# Fitting a helical minibinder to a DUF669 domain

The surface this binder covers is made mostly of strands and their neighboring loops, with aromatic rings set among charged and polar side chains. It belongs to a DUF669 domain-containing protein, and the binder is an 87-residue helical miniprotein. Every structure and outcome here is a prediction, with no affinity measurement behind it.

Target: MTEFNFKVSKNAKNKSFGFTPLDEGTYECLIDSPSEEATKGGTEYFQIPLTVRNDLDGVEALKETNAKFHNRKTFDFKIWKRKGTGKYDSQNFSDVLTAVGVPEGTEINSQEQLINFLTGKPVKVFIKKTTDTYKGEEREVNQIAPWNLERTNYPDVQHVSKNKKEKSVDPYAGNKEIEIDNDELPF

Starting binder: MTKEQAKKVLLSAVKRGNEALEEAIRLSEAEAYLDERIIELIDAVRSGGSLTEEQLREVLREVKDKVKSKELFKELLKEYGYEDVFD

Swaps always name binder residues. Each variant is built on, and compared with, the best design so far.

## E36Y+R37E+E40L

Q: How does helix 2 take E36Y+R37E+E40L?

A: The variant ranks worse, with no reliable pose. Originally, E36 rests on target W80, R37 forms a salt bridge with target D132, and E40 hydrogen-bonds to the target's K135 backbone. Putting an acid opposite D132 is one plausible cause.

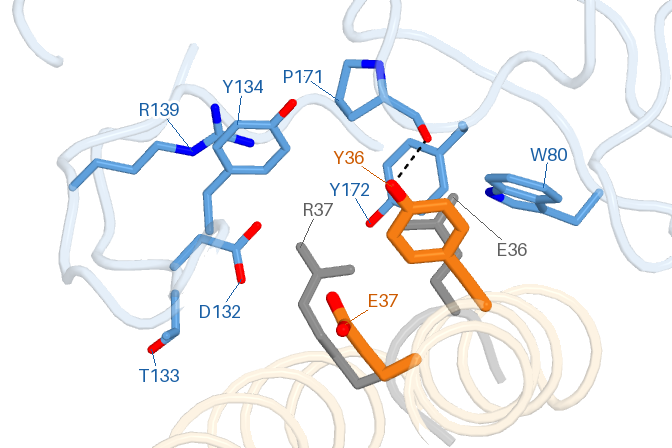
R37E and E36Y near target W80, D132 and Y134, with old side chains gray, new ones orange and target residues blue. Only one of the repeated predictions is pictured each time, with dashes for its possible hydrogen bonds; a bond that most other predictions lack is treated as absent in the text.

## A24F+L27Y+Y33K

Q: What comes of A24F+L27Y+Y33K?

A: It underperforms in silico. The original residues lie against target W147, R82 and Q143, respectively. The new rings may crowd the interface, but the placement is too uncertain to tell.

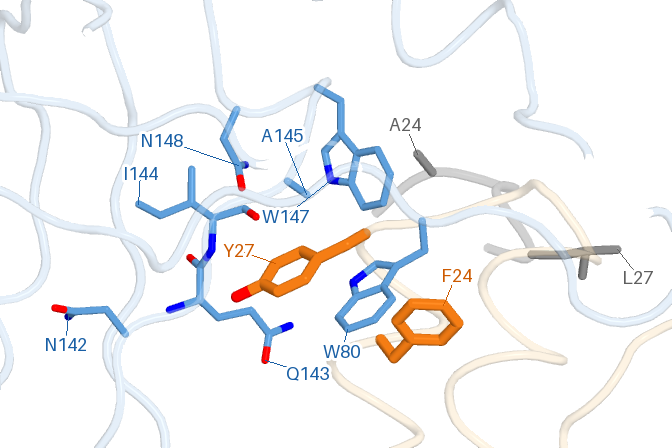
L27Y and A24F, laid onto the earlier pose, with target W80, Q143 and W147.

## A24G

Q: What does A24G do at the end of helix 1?

A: It ranks better and is kept. Alanine packs against target W147, whereas glycine only grazes it, and binder E36 gains a hydrogen bond to target T43. Removing the methyl group may let the binder settle differently.

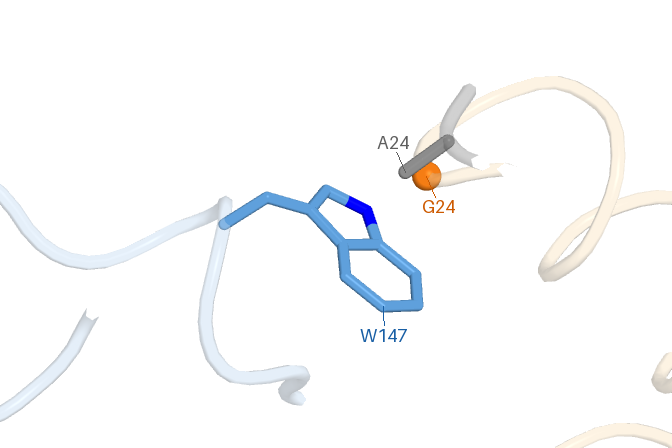
A24G beside target W147.

## L27E

Q: How does L27E fare early in helix 2?

A: It ranks worse. Leucine's packing against target R82 becomes a salt bridge, while binder R16 loses contact with target T130. An attractive charge pair alone does not ensure improvement.

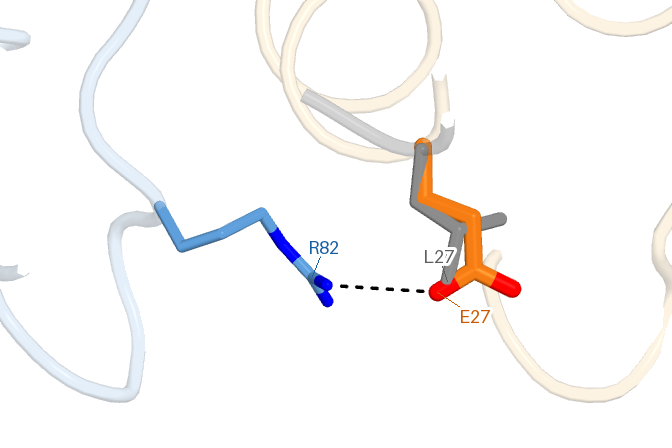
L27E beside target R82.

## L76I

Q: Does L76I in helix 4 matter?

A: It outperforms in silico and carries forward. Leucine brushes target K83, and isoleucine has no lasting target contact, so the effect is probably indirect. Binder K8 gains a salt bridge to target E138 and binder E19 reaches target W147, while binder S12 lets go of target T133.

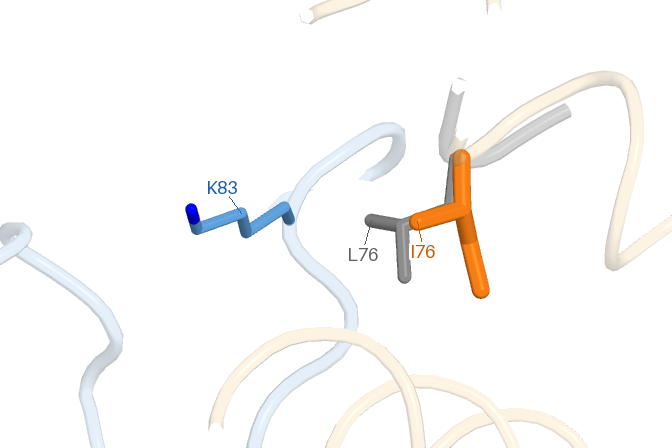
L76I with target K83.

## S28W

Q: What happens with S28W in helix 2?

A: The variant ranks far worse and has no dependable pose. Serine sits against target R82 and hydrogen-bonds to the target's D89 backbone. Tryptophan is probably too large for that spot.

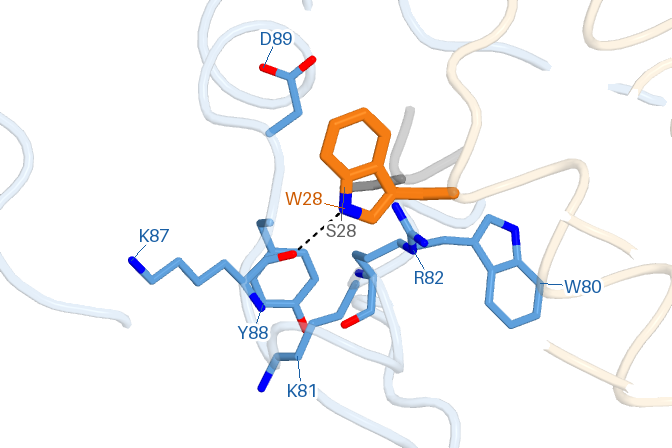
S28W among target W80, R82 and D89.

## E19Q+E23G+E40R

Q: Where does E19Q+E23G+E40R land?

A: It underperforms badly, leaving the pose unresolved. E19 had paired with target K128, both E19 and E23 had touched target W147, and E40 had bonded to the target's K135 backbone. Stripping acids from helix 1 may be costly, though no swap is isolated.

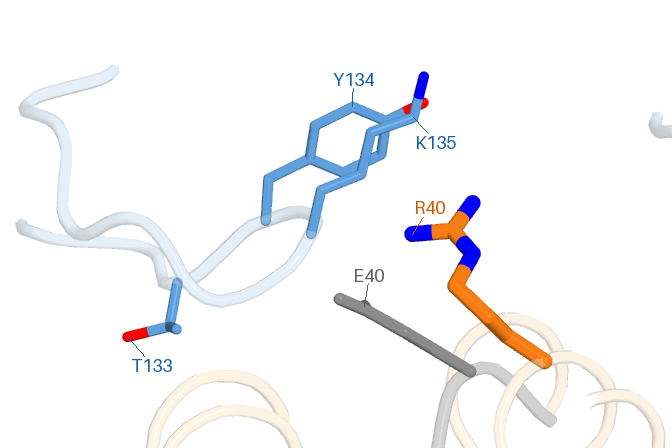
E40R near target T133, Y134 and K135.

## E29Q+A32P+R37Y

Q: How does E29Q+A32P+R37Y compare?

A: It ranks far worse, with no trustworthy placement. Before the swaps, E29 contacts target W80, N92 and W147, A32 lies on W80, and R37 pairs with target D132. Proline may disrupt helix 2, and tyrosine cannot replace the salt bridge.

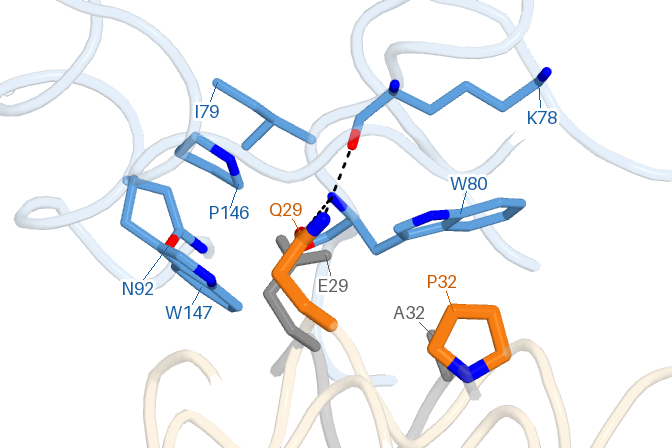
E29Q and A32P near target W80, N92 and W147.

## E36R+E40R+E79H

Q: What follows from E36R+E40R+E79H?

A: A far worse ranking follows, without a settled pose. E36 had hydrogen-bonded to target T39 and T43, E40 to the target's K135 backbone, and E79 had skimmed target K83. Added positive charge may suit this lysine-bearing surface poorly.

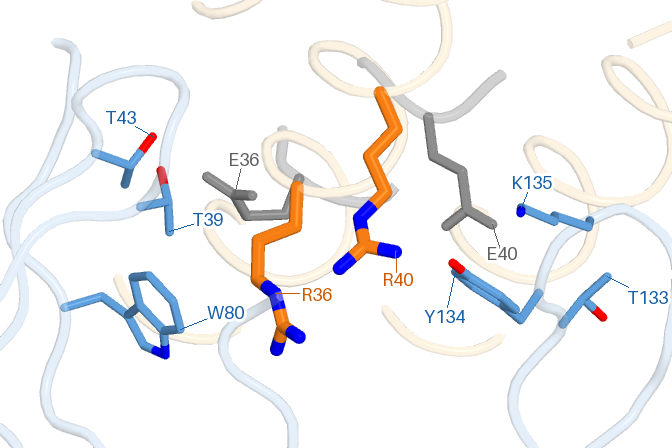
E36R and E40R near target T39, T43, W80 and K135.

## E31W+E40Q+E75Q

Q: What is the effect of E31W+E40Q+E75Q?

A: The design underperforms by a wide margin, and its pose is uncertain. E31 and E75 both form salt bridges with target R82, which their neutral replacements cannot do. That loss may matter, although E40's backbone partner, target K135, could also be affected.

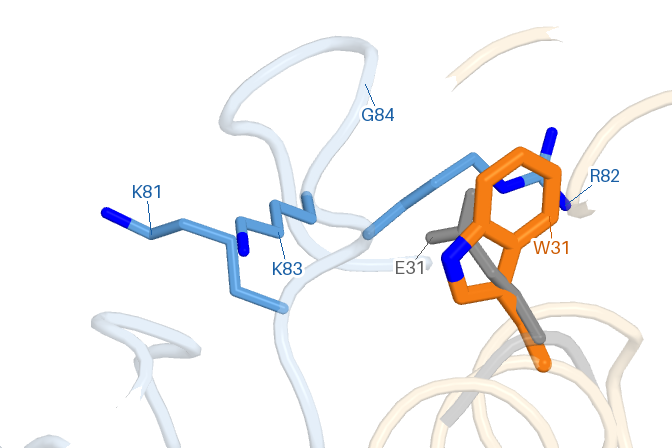
E31W near target R82, K83 and G84.

## E23R+R37A+E75L

Q: How does E23R+R37A+E75L turn out?

A: It ranks far worse, and the pose shifts. R23 still touches target W147 but brings positive charge close to target K128. A37 gives up the salt bridge to target D132, and L75 the one to target R82. Binder R16 picks up D132, apparently without making up the difference.

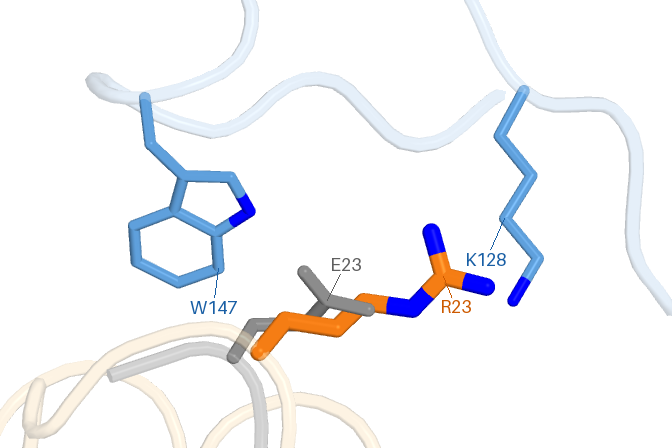
E23R near target K128 and W147, with the old binder laid onto the new pose.

## D84E

Q: Does D84E in helix 5 change anything?

A: The ranking is about level, so D84 stays. Neither acid holds a target contact, although binder E29 stops packing against target N92.

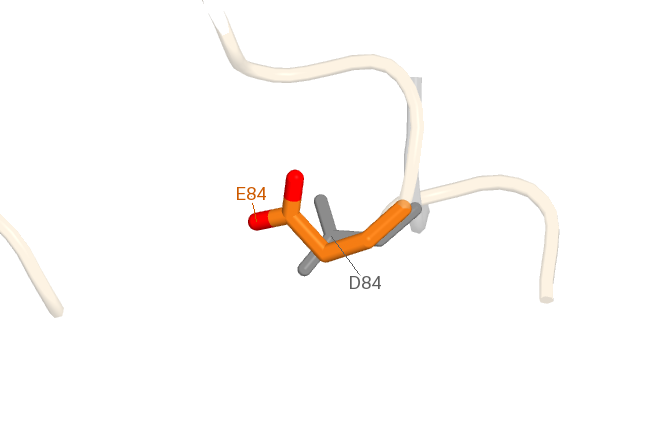
D84E, with no target residue close enough to draw.

## V9D+L27E+E79D

Q: What does V9D+L27E+E79D bring?

A: It ranks better, and all three swaps stay. Where V9 packed only against target T133, D9 extends to target Y134 and hydrogen-bonds to the target backbone at K135 and G136. E27 pairs with target R82, and D79, like E79, hardly reaches target K83.

The pose shifts: binder Q5 reaches target K135, while binder K8 releases target E138. Since L27E ranks worse alone in an earlier design, D9 is a plausible contributor, but it is never tested separately.

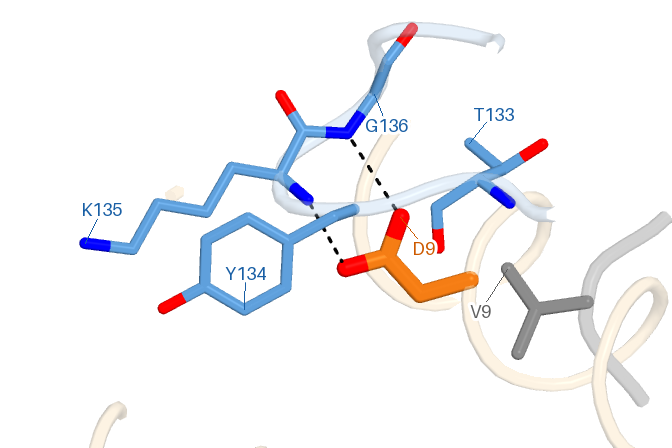
V9D beside target T133, Y134, K135 and G136.

## R26S+E29M+E40K

Q: And R26S+E29M+E40K?

A: This set outperforms in silico and becomes the best design so far. S26 keeps touching target W147 but drops arginine's links to target Q91, N92 and D95. M29 trades a hydrogen bond to target W80 for packing across W80, Q143, A145 and W147. K40 only brushes target Y134, where E40 packed. Flexible, nonpolar methionine plausibly suits the tryptophans, though the credit belongs to the set.

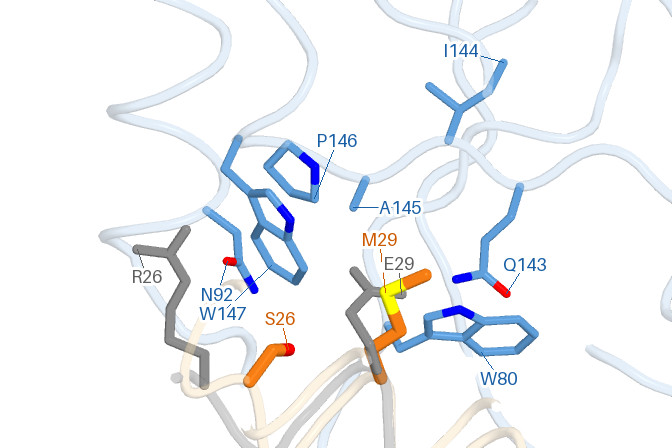
E29M and R26S near target W80, Q143, A145 and W147.

## R16Y+E19S+E23R

Q: How does helix 1 respond to R16Y+E19S+E23R?

A: The variant ranks far worse and lacks a credible pose. R16 had paired with target D132, and E19 and E23 with target K128. None of the replacements supplies the matching charge, which likely hurts.

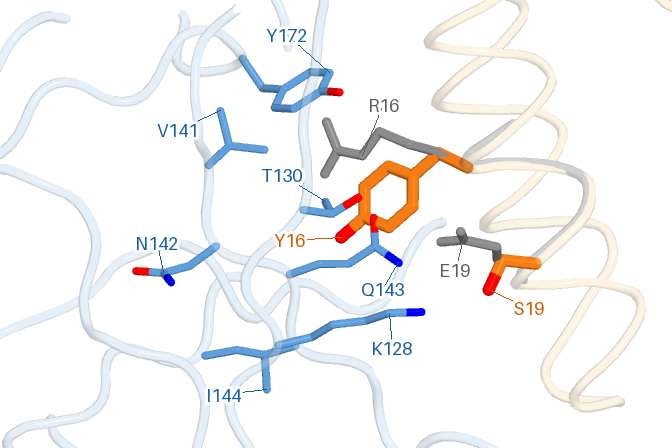
R16Y and E19S, laid onto the earlier pose, near target K128, T130 and Q143.

## G24A+S28T+E31R

Q: What results from G24A+S28T+E31R?

A: It underperforms heavily, with no clear placement. G24A undoes the earlier swap beside target W147, S28T adds bulk against target W80 and R82, and E31R turns a partner of R82 into a like charge. Any of these could contribute.

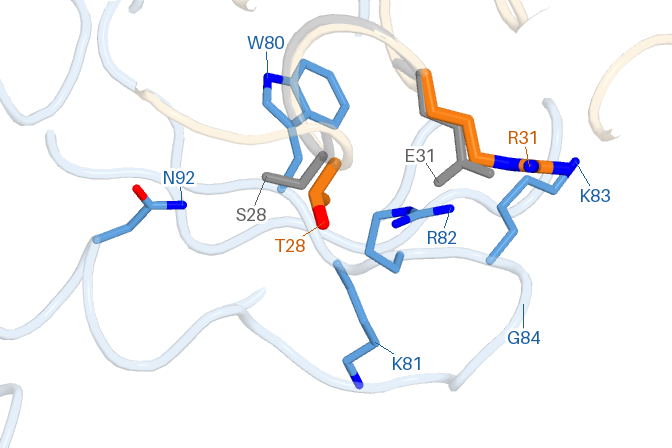
E31R and S28T, laid onto the earlier pose, near target W80, R82 and K83.

## I25G+K66L+Y80F

Q: How does I25G+K66L+Y80F perform?

A: It ranks better and is kept. Loop position 25 and helix 3 position 66 hold no target contact before or after, and binder F80 loses tyrosine's hydrogen bond to target K83. Binder K40 now packs against target Y134, but the contacts do little to explain the gain.

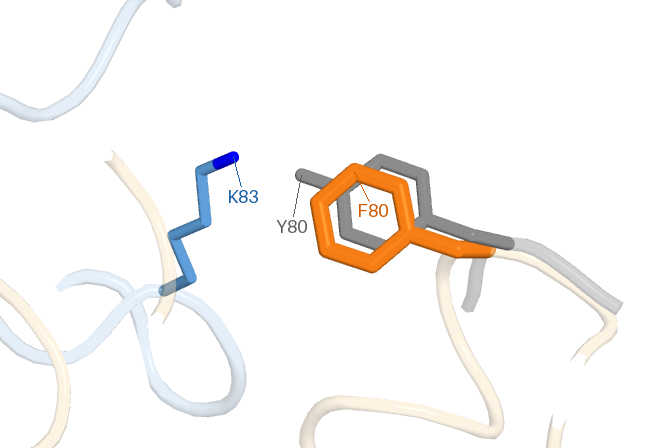
Y80F with target K83.

## The final design

The best design overall carries V9D+A24G+I25G+R26S+L27E+E29M+E40K+K66L+L76I+E79D+Y80F. It ranks far better than the start, with a confidently predicted interface.

Final binder: MTKEQAKKDLLSAVKRGNEALEEGGSESMAEAYLDERIIKLIDAVRSGGSLTEEQLREVLREVKDLVKSKELFKEILKDFGYEDVFD

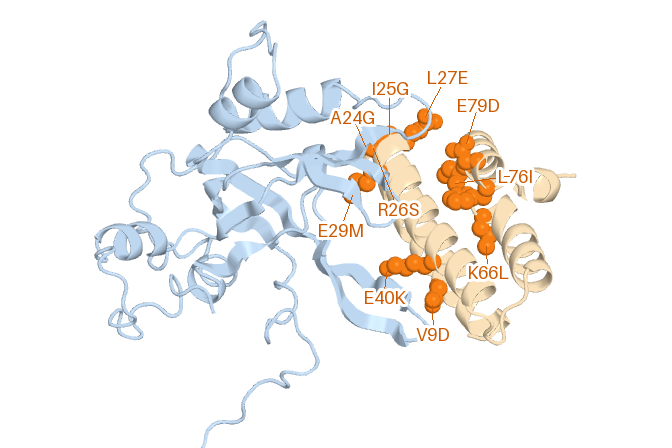
The final complex, with the target pale blue, the binder pale orange and side chains that differ from the start as orange spheres.

## What this target wants

The predictions favor matched charges along helices 1 and 2. Binder E19 and E23 meet target K128, binder R16 and R37 meet target D132, and binder D35 meets target K83. Binder E31, E27 and helix 4's E75 surround target R82, although E27 is unhelpful when introduced alone.

Around target W80 and W147, the favored design places a flexible nonpolar residue at binder position 29 and small residues at 24, 26, 28 and 32. Binder Y33 hydrogen-bonds to target Q143, while polar Q5, D9 and S12 bond to the target backbone from T133 to G136.

The predictions disfavor a bulky ring at binder position 28. They also argue against proline within helix 2 and against removing or reversing the charges at 19, 23, 31 and 37, though that evidence comes from combined swaps.